The target is a putative divalent-cation tolerance protein from Dinoroseobacter.

Target sequence: MTEALAPETPLHLSVTCPDVETAKLLGRRALSARLVACANVLPGVSSLYWWQGTLCEDAEVLLSFKTLERHRTALAALIAQGHPYELPAITWIPVAMSDDLVAWITAETEG

Starting nanobody sequence: QVQLVESGGGLVQPGRSLRLSCAASGYTISDSSSAWYRQAPGKQRELVASIKSDGTTLYADSVKGRFTISRDNGKNTVYLQMNSLKPEDTAVYYCNVRRGTYWGQGTQVTVSS

Backbone model:
Amino acid sequence: MTEALAPETPLHLSVTCPDVETAKLLGRRALSARLVACANVLPGVSSLYWWQGTLCEDAEVLLSFKTLERHRTALAALIAQGHPYELPAITWIPVAMSDDLVAWITAETEG
Amino acid sequence: QVQLVESGGGLVQPGRSLRLSCAASGYTISDSSSAWYRQAPGKQRELVASIKSDGTTLYADSVKGRFTISRDNGKNTVYLQMNSLKPEDTAVYYCNVRRGTYWGQGTQVTVSS
């Protein structure tokens, strides 16, 4: 049985991007929309995956956010709309955080 | 075997237009997203425009309103119409399909007085 996450549950939400400028653009859009408290951009990702029987390798950039479950759907939609991939790999995990950090994330995403 | 061949680059004066073409063989361009990237000397490659399988288009802020990405499924070709060209648009332009899996060899665009 799958449990729904409480709206205040802290999340890391991430997506891989084709380049740093795309990742920064999406990061700025998410911050401006007050859907996230923080965007981290990590270059130097090597992505290996299967496509139609071929093993592919791409250089990518990881874009990661700190947010809450209540913003997840809107955040995922905003990222997908501005993402150049046909199916961007948007994923999220619940994460334990200190009360002070949750309070900061909550305050930055009020609006 | 998938091949992408870009064409249509050249030397033009500021304010002029160019149309780039990316002809695909061995791959049906309507099956996934296609994109144009560019790389200027000493800079990282950047996304210029993309078109998804459903026709949705995206543009970098620096080219929005001046460039138009399109495709002709009958010719299996992706286009980039570049209007009001500026010296800052000088770069090698690359066609890309299938999320970075297939790349063309690039076509040079030079915009100078």

All structures and binding effects described here are computed, not measured.

## Mutant 1

The nanobody's S53 hydrogen-bonds to target E86, while its R99 forms a salt bridge with target E60 and rests against Y85. What follows from S to N at position 53 with R to T at position 99?

Predicted binding is reduced, and the starting design remains the parent. The mutant cannot be placed reliably on the target. Losing the salt bridge is a plausible cause, though either mutation could be responsible.

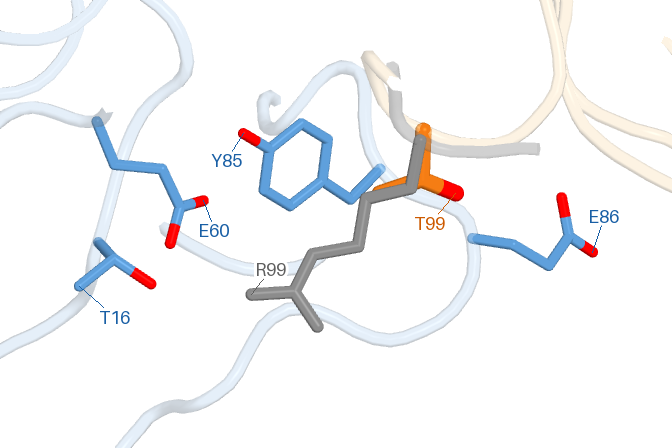
R to T at position 99 near target E60 and Y85, with the old side chain gray, the new one orange and target residues blue. Only one of the repeated predictions is pictured each time, with dashes for its possible hydrogen bonds; some don't hold up in repeat predictions, and the text doesn't count them.

## Mutant 2

Binder R99 pairs with target E60, and binder T101 hydrogen-bonds to target Y49 and touches C56. How does R to S at position 99 fare with T to V at position 101?

The calculation disfavors the pair and settles on no clear binding mode. Serine lacks arginine's charge and valine lacks threonine's hydroxyl, so either polar contact may be missed.

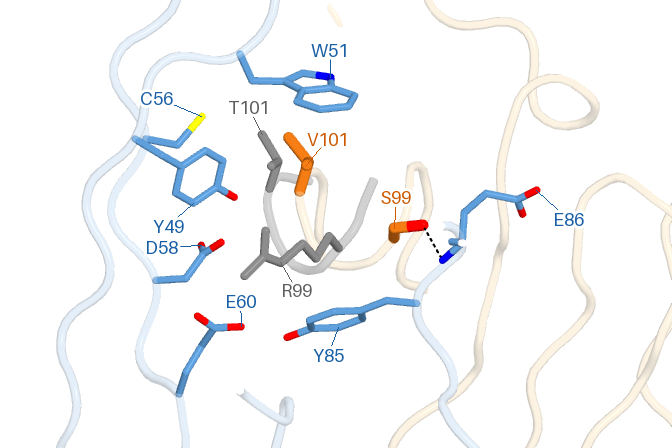
R to S at position 99 and T to V at position 101, near target Y49, C56 and E60.

## Mutant 3

Binder R98 lies against target W51, and binder T101 meets target Y49 and C56. What is the effect of R to Y at position 98 with T to K at position 101?

Predicted binding is essentially unchanged, and the parent stays. Y98 touches and hydrogen-bonds to target W51, which binder Y102 now also contacts. K101 still meets C56 but loses the bond to Y49, so gains and losses may cancel.

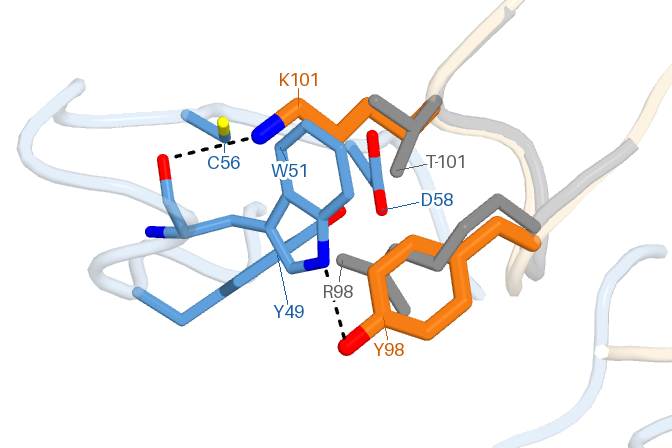
R to Y at position 98 and T to K at position 101, near target Y49, W51 and C56.

## Mutant 4

Binder S33 holds target E86 through close contact and hydrogen bonds involving the backbone, while binder R98 touches target W51. What about S to G at position 33 with R to F at position 98?

The predicted effect is negative. No dependable complex emerges, so the contacts offer no explanation. Glycine might loosen the backbone facing E86, but its effect cannot be separated from phenylalanine's.

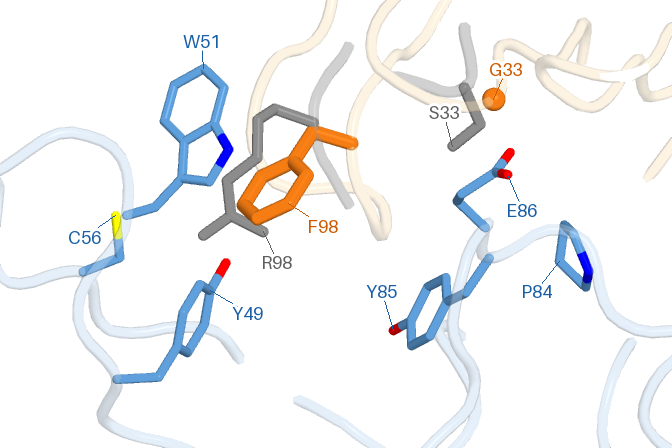
S to G at position 33 and R to F at position 98, near target W51 and E86.

## Mutant 5

R to K at position 98 keeps a positive charge beside target W51. Does the exchange matter?

This mutant is expected to be a weaker binder, and its placement is uncertain. Charge alone apparently does not reproduce arginine's role in this parent. A flat group, like that of arginine or tyrosine, may suit the tryptophan ring better here.

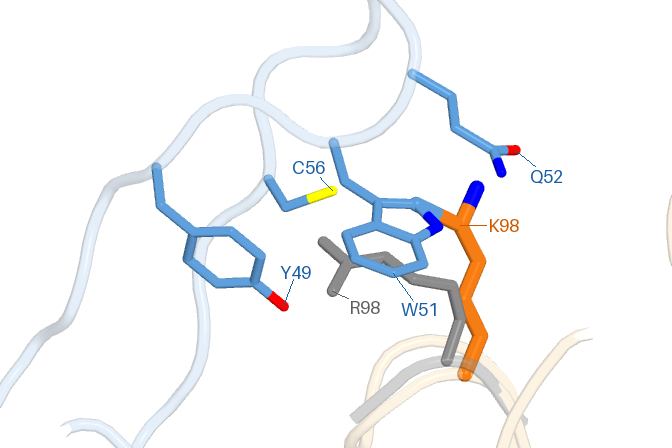
R to K at position 98, near target Y49 and W51.

## Mutant 6

Binder R99 contacts both the acidic E60 and the aromatic Y85 of the target. What does R to Y at position 99 do alone?

It reduces predicted binding and leaves no trustworthy model of the complex. Tyrosine offers a ring but cannot form a salt bridge, which suggests that pairing with E60 matters.

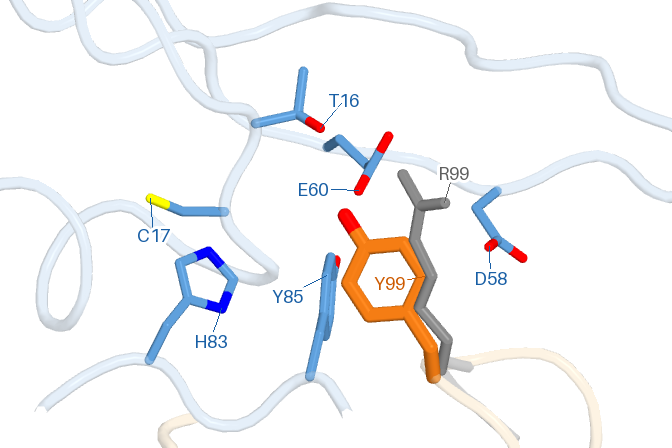
R to Y at position 99, overlaid on the parent's pose near target D58, E60 and Y85.

## Mutant 7

Binder S32 only grazes target E86, whereas S33 hydrogen-bonds to it. What comes of S to R at position 32 with S to D at position 33?

The pair is disfavored by the calculation, with no well-defined docking. Aspartate may be repelled by E86, or the bulky arginine may crowd the loop.

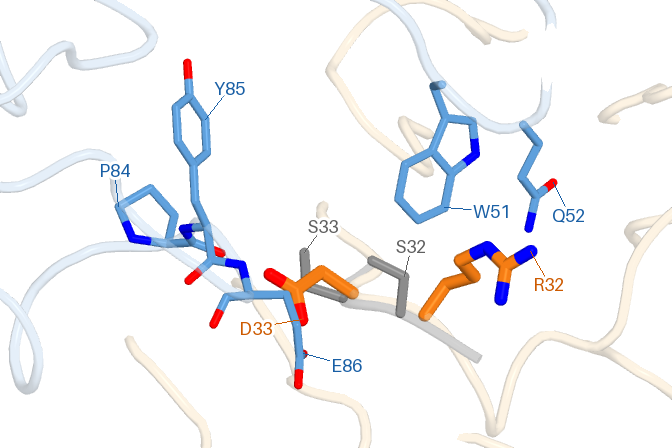
S to R at position 32 and S to D at position 33, overlaid on the parent's pose near target W51 and E86.

## Mutant 8

Binder L58 sits against target G82, H83 and P84, and binder T101 meets target Y49 and C56. How does L to F at position 58 fare with T to H at position 101?

Predicted binding is improved, and this mutant becomes the parent. F58 keeps G82 and P84 and reaches T22 and L25 on a target helix. H101 keeps C56 and trades the hydrogen bond to Y49 for one to target D58. The larger phenylalanine probably covers more nonpolar surface, though both mutations may contribute.

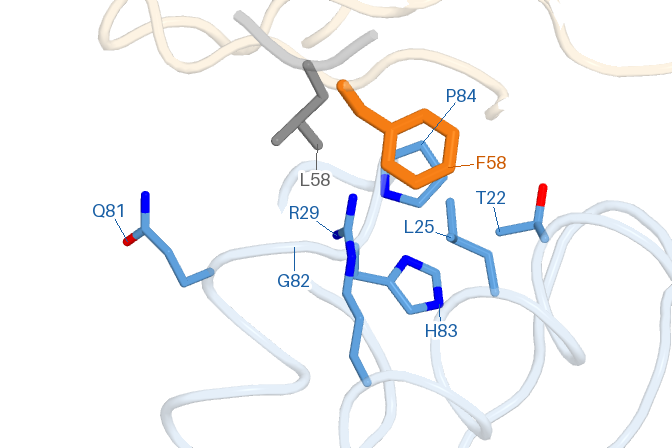
L to F at position 58, near target T22, L25, G82 and P84.

## Mutant 9

Binder K52 hydrogen-bonds to the target backbone at A80, H83 and Y85, while R98 has no consistent partner in this parent. What follows from K to R at position 52 with R to K at position 98?

The predicted effect is about neutral, and neither mutation is kept. R52 makes the same bonds, K98 touches target W51, and binder F58 loses target G82. Either basic residue seems able to donate the bonds from position 52, and the earlier cost of K98 may depend on its surroundings.

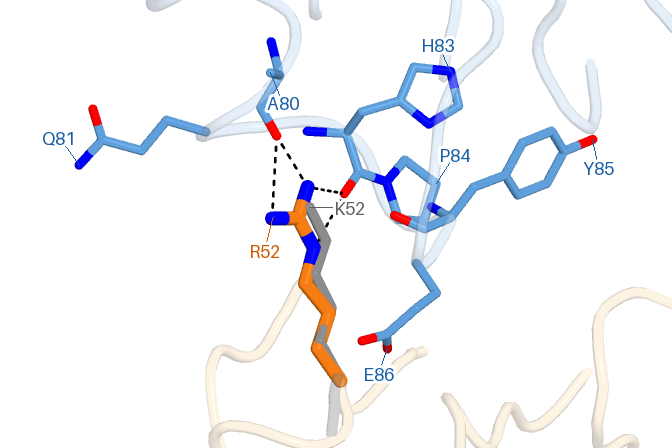
K to R at position 52, near target A80, H83 and Y85.

## Mutant 10

Binder D54 makes no lasting contact, and G100 only brushes target Y49. What is the effect of D to S at position 54 with G to R at position 100?

The calculation favors this mutant, making it the parent. R100 forms a salt bridge with target D58, hydrogen-bonds to the backbone of A59 and lies against Y85. S54 still has no regular partner, and binder F58 loses target G82. The arginine's fit to this acidic strand is the likelier cause, although it is not tested alone.

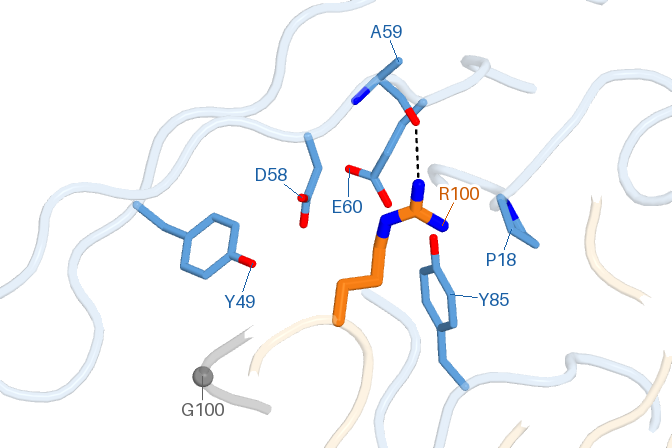
G to R at position 100 near target D58, A59 and Y85, with the old binder overlaid on the new pose.

## Mutant 11

Binder F58 touches target T22, L25 and P84, and binder R99 engages target E60 and Y85. What happens with F to L at position 58 and R to K at position 99?

Predicted binding is greatly reduced. K99 retains Y85 but loses the salt bridge, and L58 loses T22 while adding target G82 and H83. Elsewhere, binder S33 gains bonds to the target backbone as L47 and S50 lose contacts. Lysine may lack the reach or geometry for E60, and the smaller leucine may add to the cost.

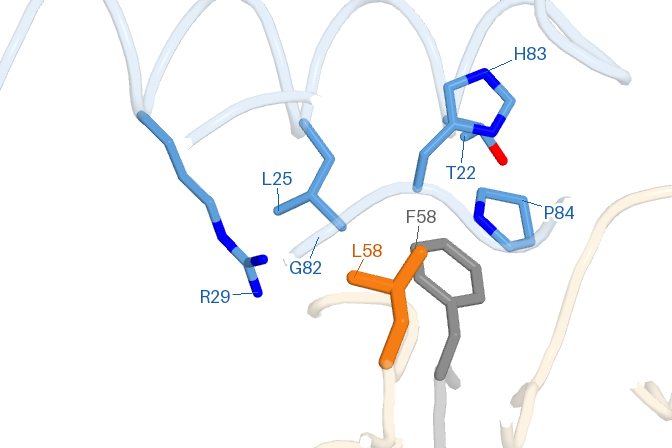
F to L at position 58, near target T22, L25 and P84.

## Mutant 12

Binder S33 contacts target E86, and binder R100 engages target D58, A59 and Y85. What about S to R at position 33 with R to L at position 100?

A much weaker binder is expected. R33 preserves the E86 contacts. L100 still touches D58 and Y85 but makes neither the salt bridge nor the bond to A59, suggesting that bulk alone is insufficient. Losses elsewhere, including a salt bridge from binder D61 to target R28, may also count.

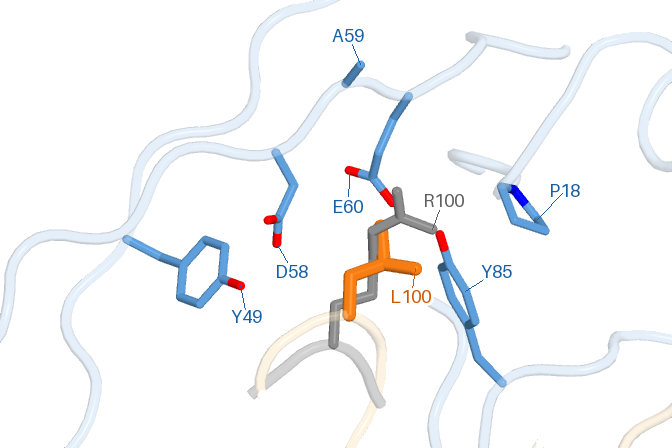
R to L at position 100, near target D58, A59 and Y85.

## Mutant 13

Binder S50 touches target P84 and bonds to its backbone, while binder R100 pairs with target D58. How does S to R at position 50 fare with R to V at position 100?

The predicted effect is strongly negative, and the binder's position is unresolved. Valine cannot replace arginine's polar bonds, and a long side chain at position 50 may collide with P84.

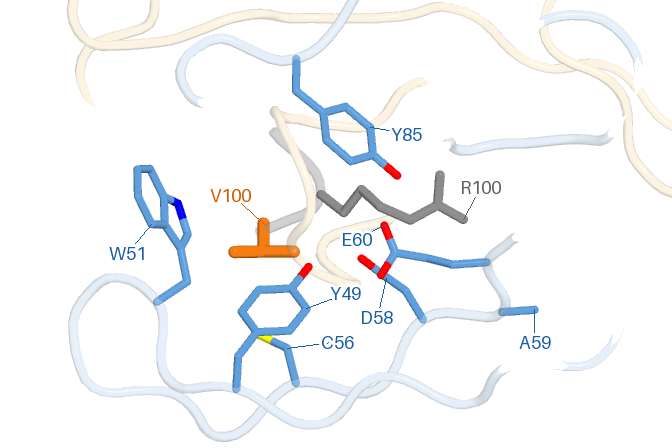
R to V at position 100, near target D58, A59 and Y85.

## Mutant 14

Binder R99 meets target E60 and Y85, while binder Y102 rests on target W51 and hydrogen-bonds to it and Q52. What comes of R to Y at position 99 with Y to R at position 102?

The pair is disfavored by the calculation. The binder shifts, with Y99 touching target Y49 and W51 and bonding to Y49 through its own backbone. R102 finds no stable partner. The new aromatic contacts apparently fail to repay the lost salt bridge and Y102 contacts.

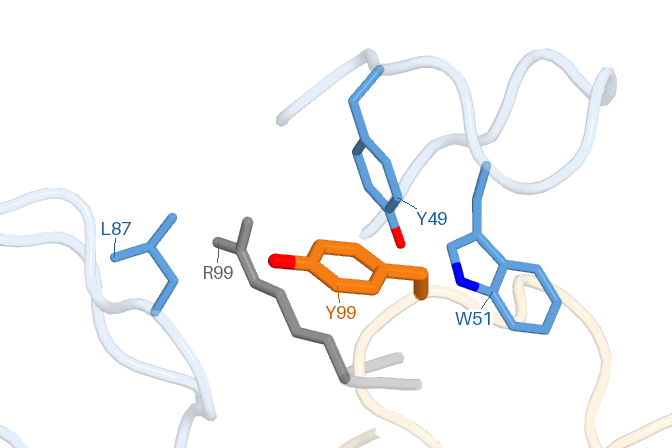
R to Y at position 99 near target Y49 and W51, with the old binder overlaid on the new pose.

## Mutant 15

In the current parent, R98 lies against target W51. What happens when R to G at position 98 removes that side chain?

The predicted effect is positive, and the mutation is carried forward. G98 hardly meets W51, but binder S32 and S33 gain contacts with target E86, and binder K52 bonds to the backbone of target Y85. Binder Y37 and L47 lose their contacts around target P18 and D19. Glycine may give this parent's loop the room or flexibility to settle differently.

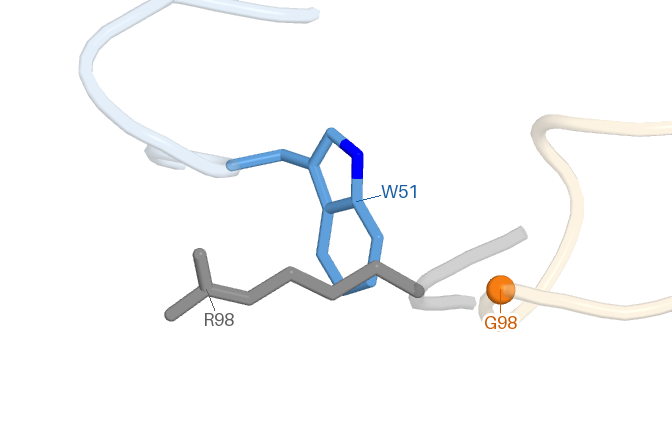
R to G at position 98, beside target W51.

## Mutant 16

Binder S32 touches target E86, and binder T56 touches target Q81. What follows from S to N at position 32 with T to V at position 56?

This mutant is expected to be a stronger binder, and both mutations are kept. N32 and V56 retain the same partners. Binder Y102 gains a hydrogen bond to target W51, while binder Y59 loses one to target R29. These contacts do not clearly explain the gain.

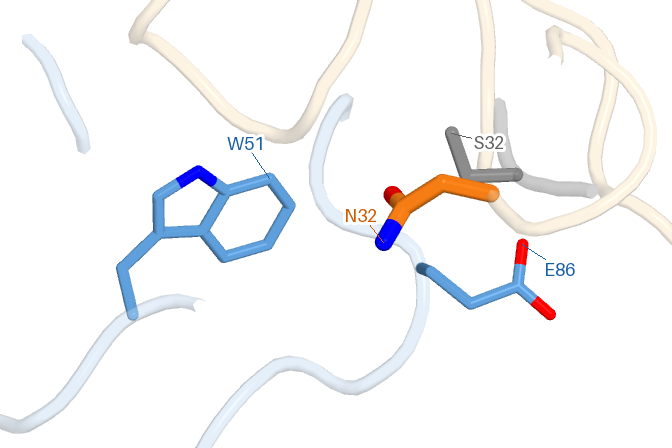
S to N at position 32, near target W51 and E86.

## What the predictions favor

Mutant 16 is the best design overall, with a confidently modelled interface and predicted binding far better than at the start. It carries the new residues N32, S54, V56, F58, G98, R100 and H101.

Final sequence: QVQLVESGGGLVQPGRSLRLSCAASGYTISDNSSAWYRQAPGKQRELVASIKSSGVTFYADSVKGRFTISRDNGKNTVYLQMNSLKPEDTAVYYCNVGRRHYWGQGTQVTVSS

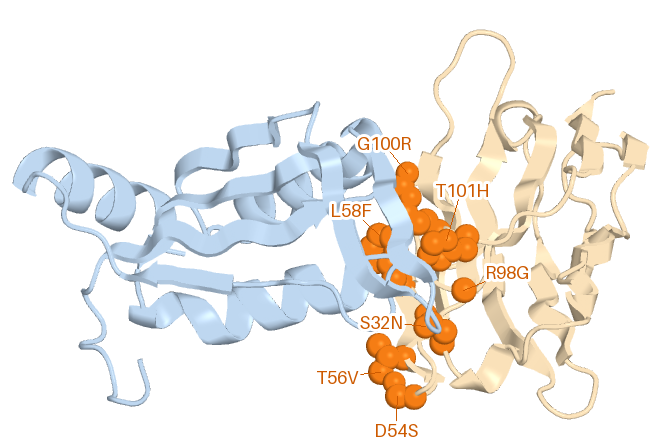
The final complex, with the target pale blue, the binder pale orange and side chains that differ from the start as orange spheres.

The predictions favor arginines at binder positions 99 and 100 in the CDR3 loop, facing target D58, E60 and Y85. Beside them, the hydrogen-bonding rings of H101 and Y102 suit target Y49 and W51. With R100 and H101 present, glycine is preferred to arginine at position 98.

Along the target stretch from A80 to E86, the favored designs keep small polar residues at binder positions 33, 50 and 53 and a basic hydrogen-bond donor at 52. They also place an aromatic residue at 58, against the helix bearing target L25.

The calculations argue against replacing R99, even with lysine, and against aliphatic residues at 100. They also caution against glycine or charged residues at 33 and bulk at 50. Most of these warnings come from paired mutations, so each position's share remains uncertain.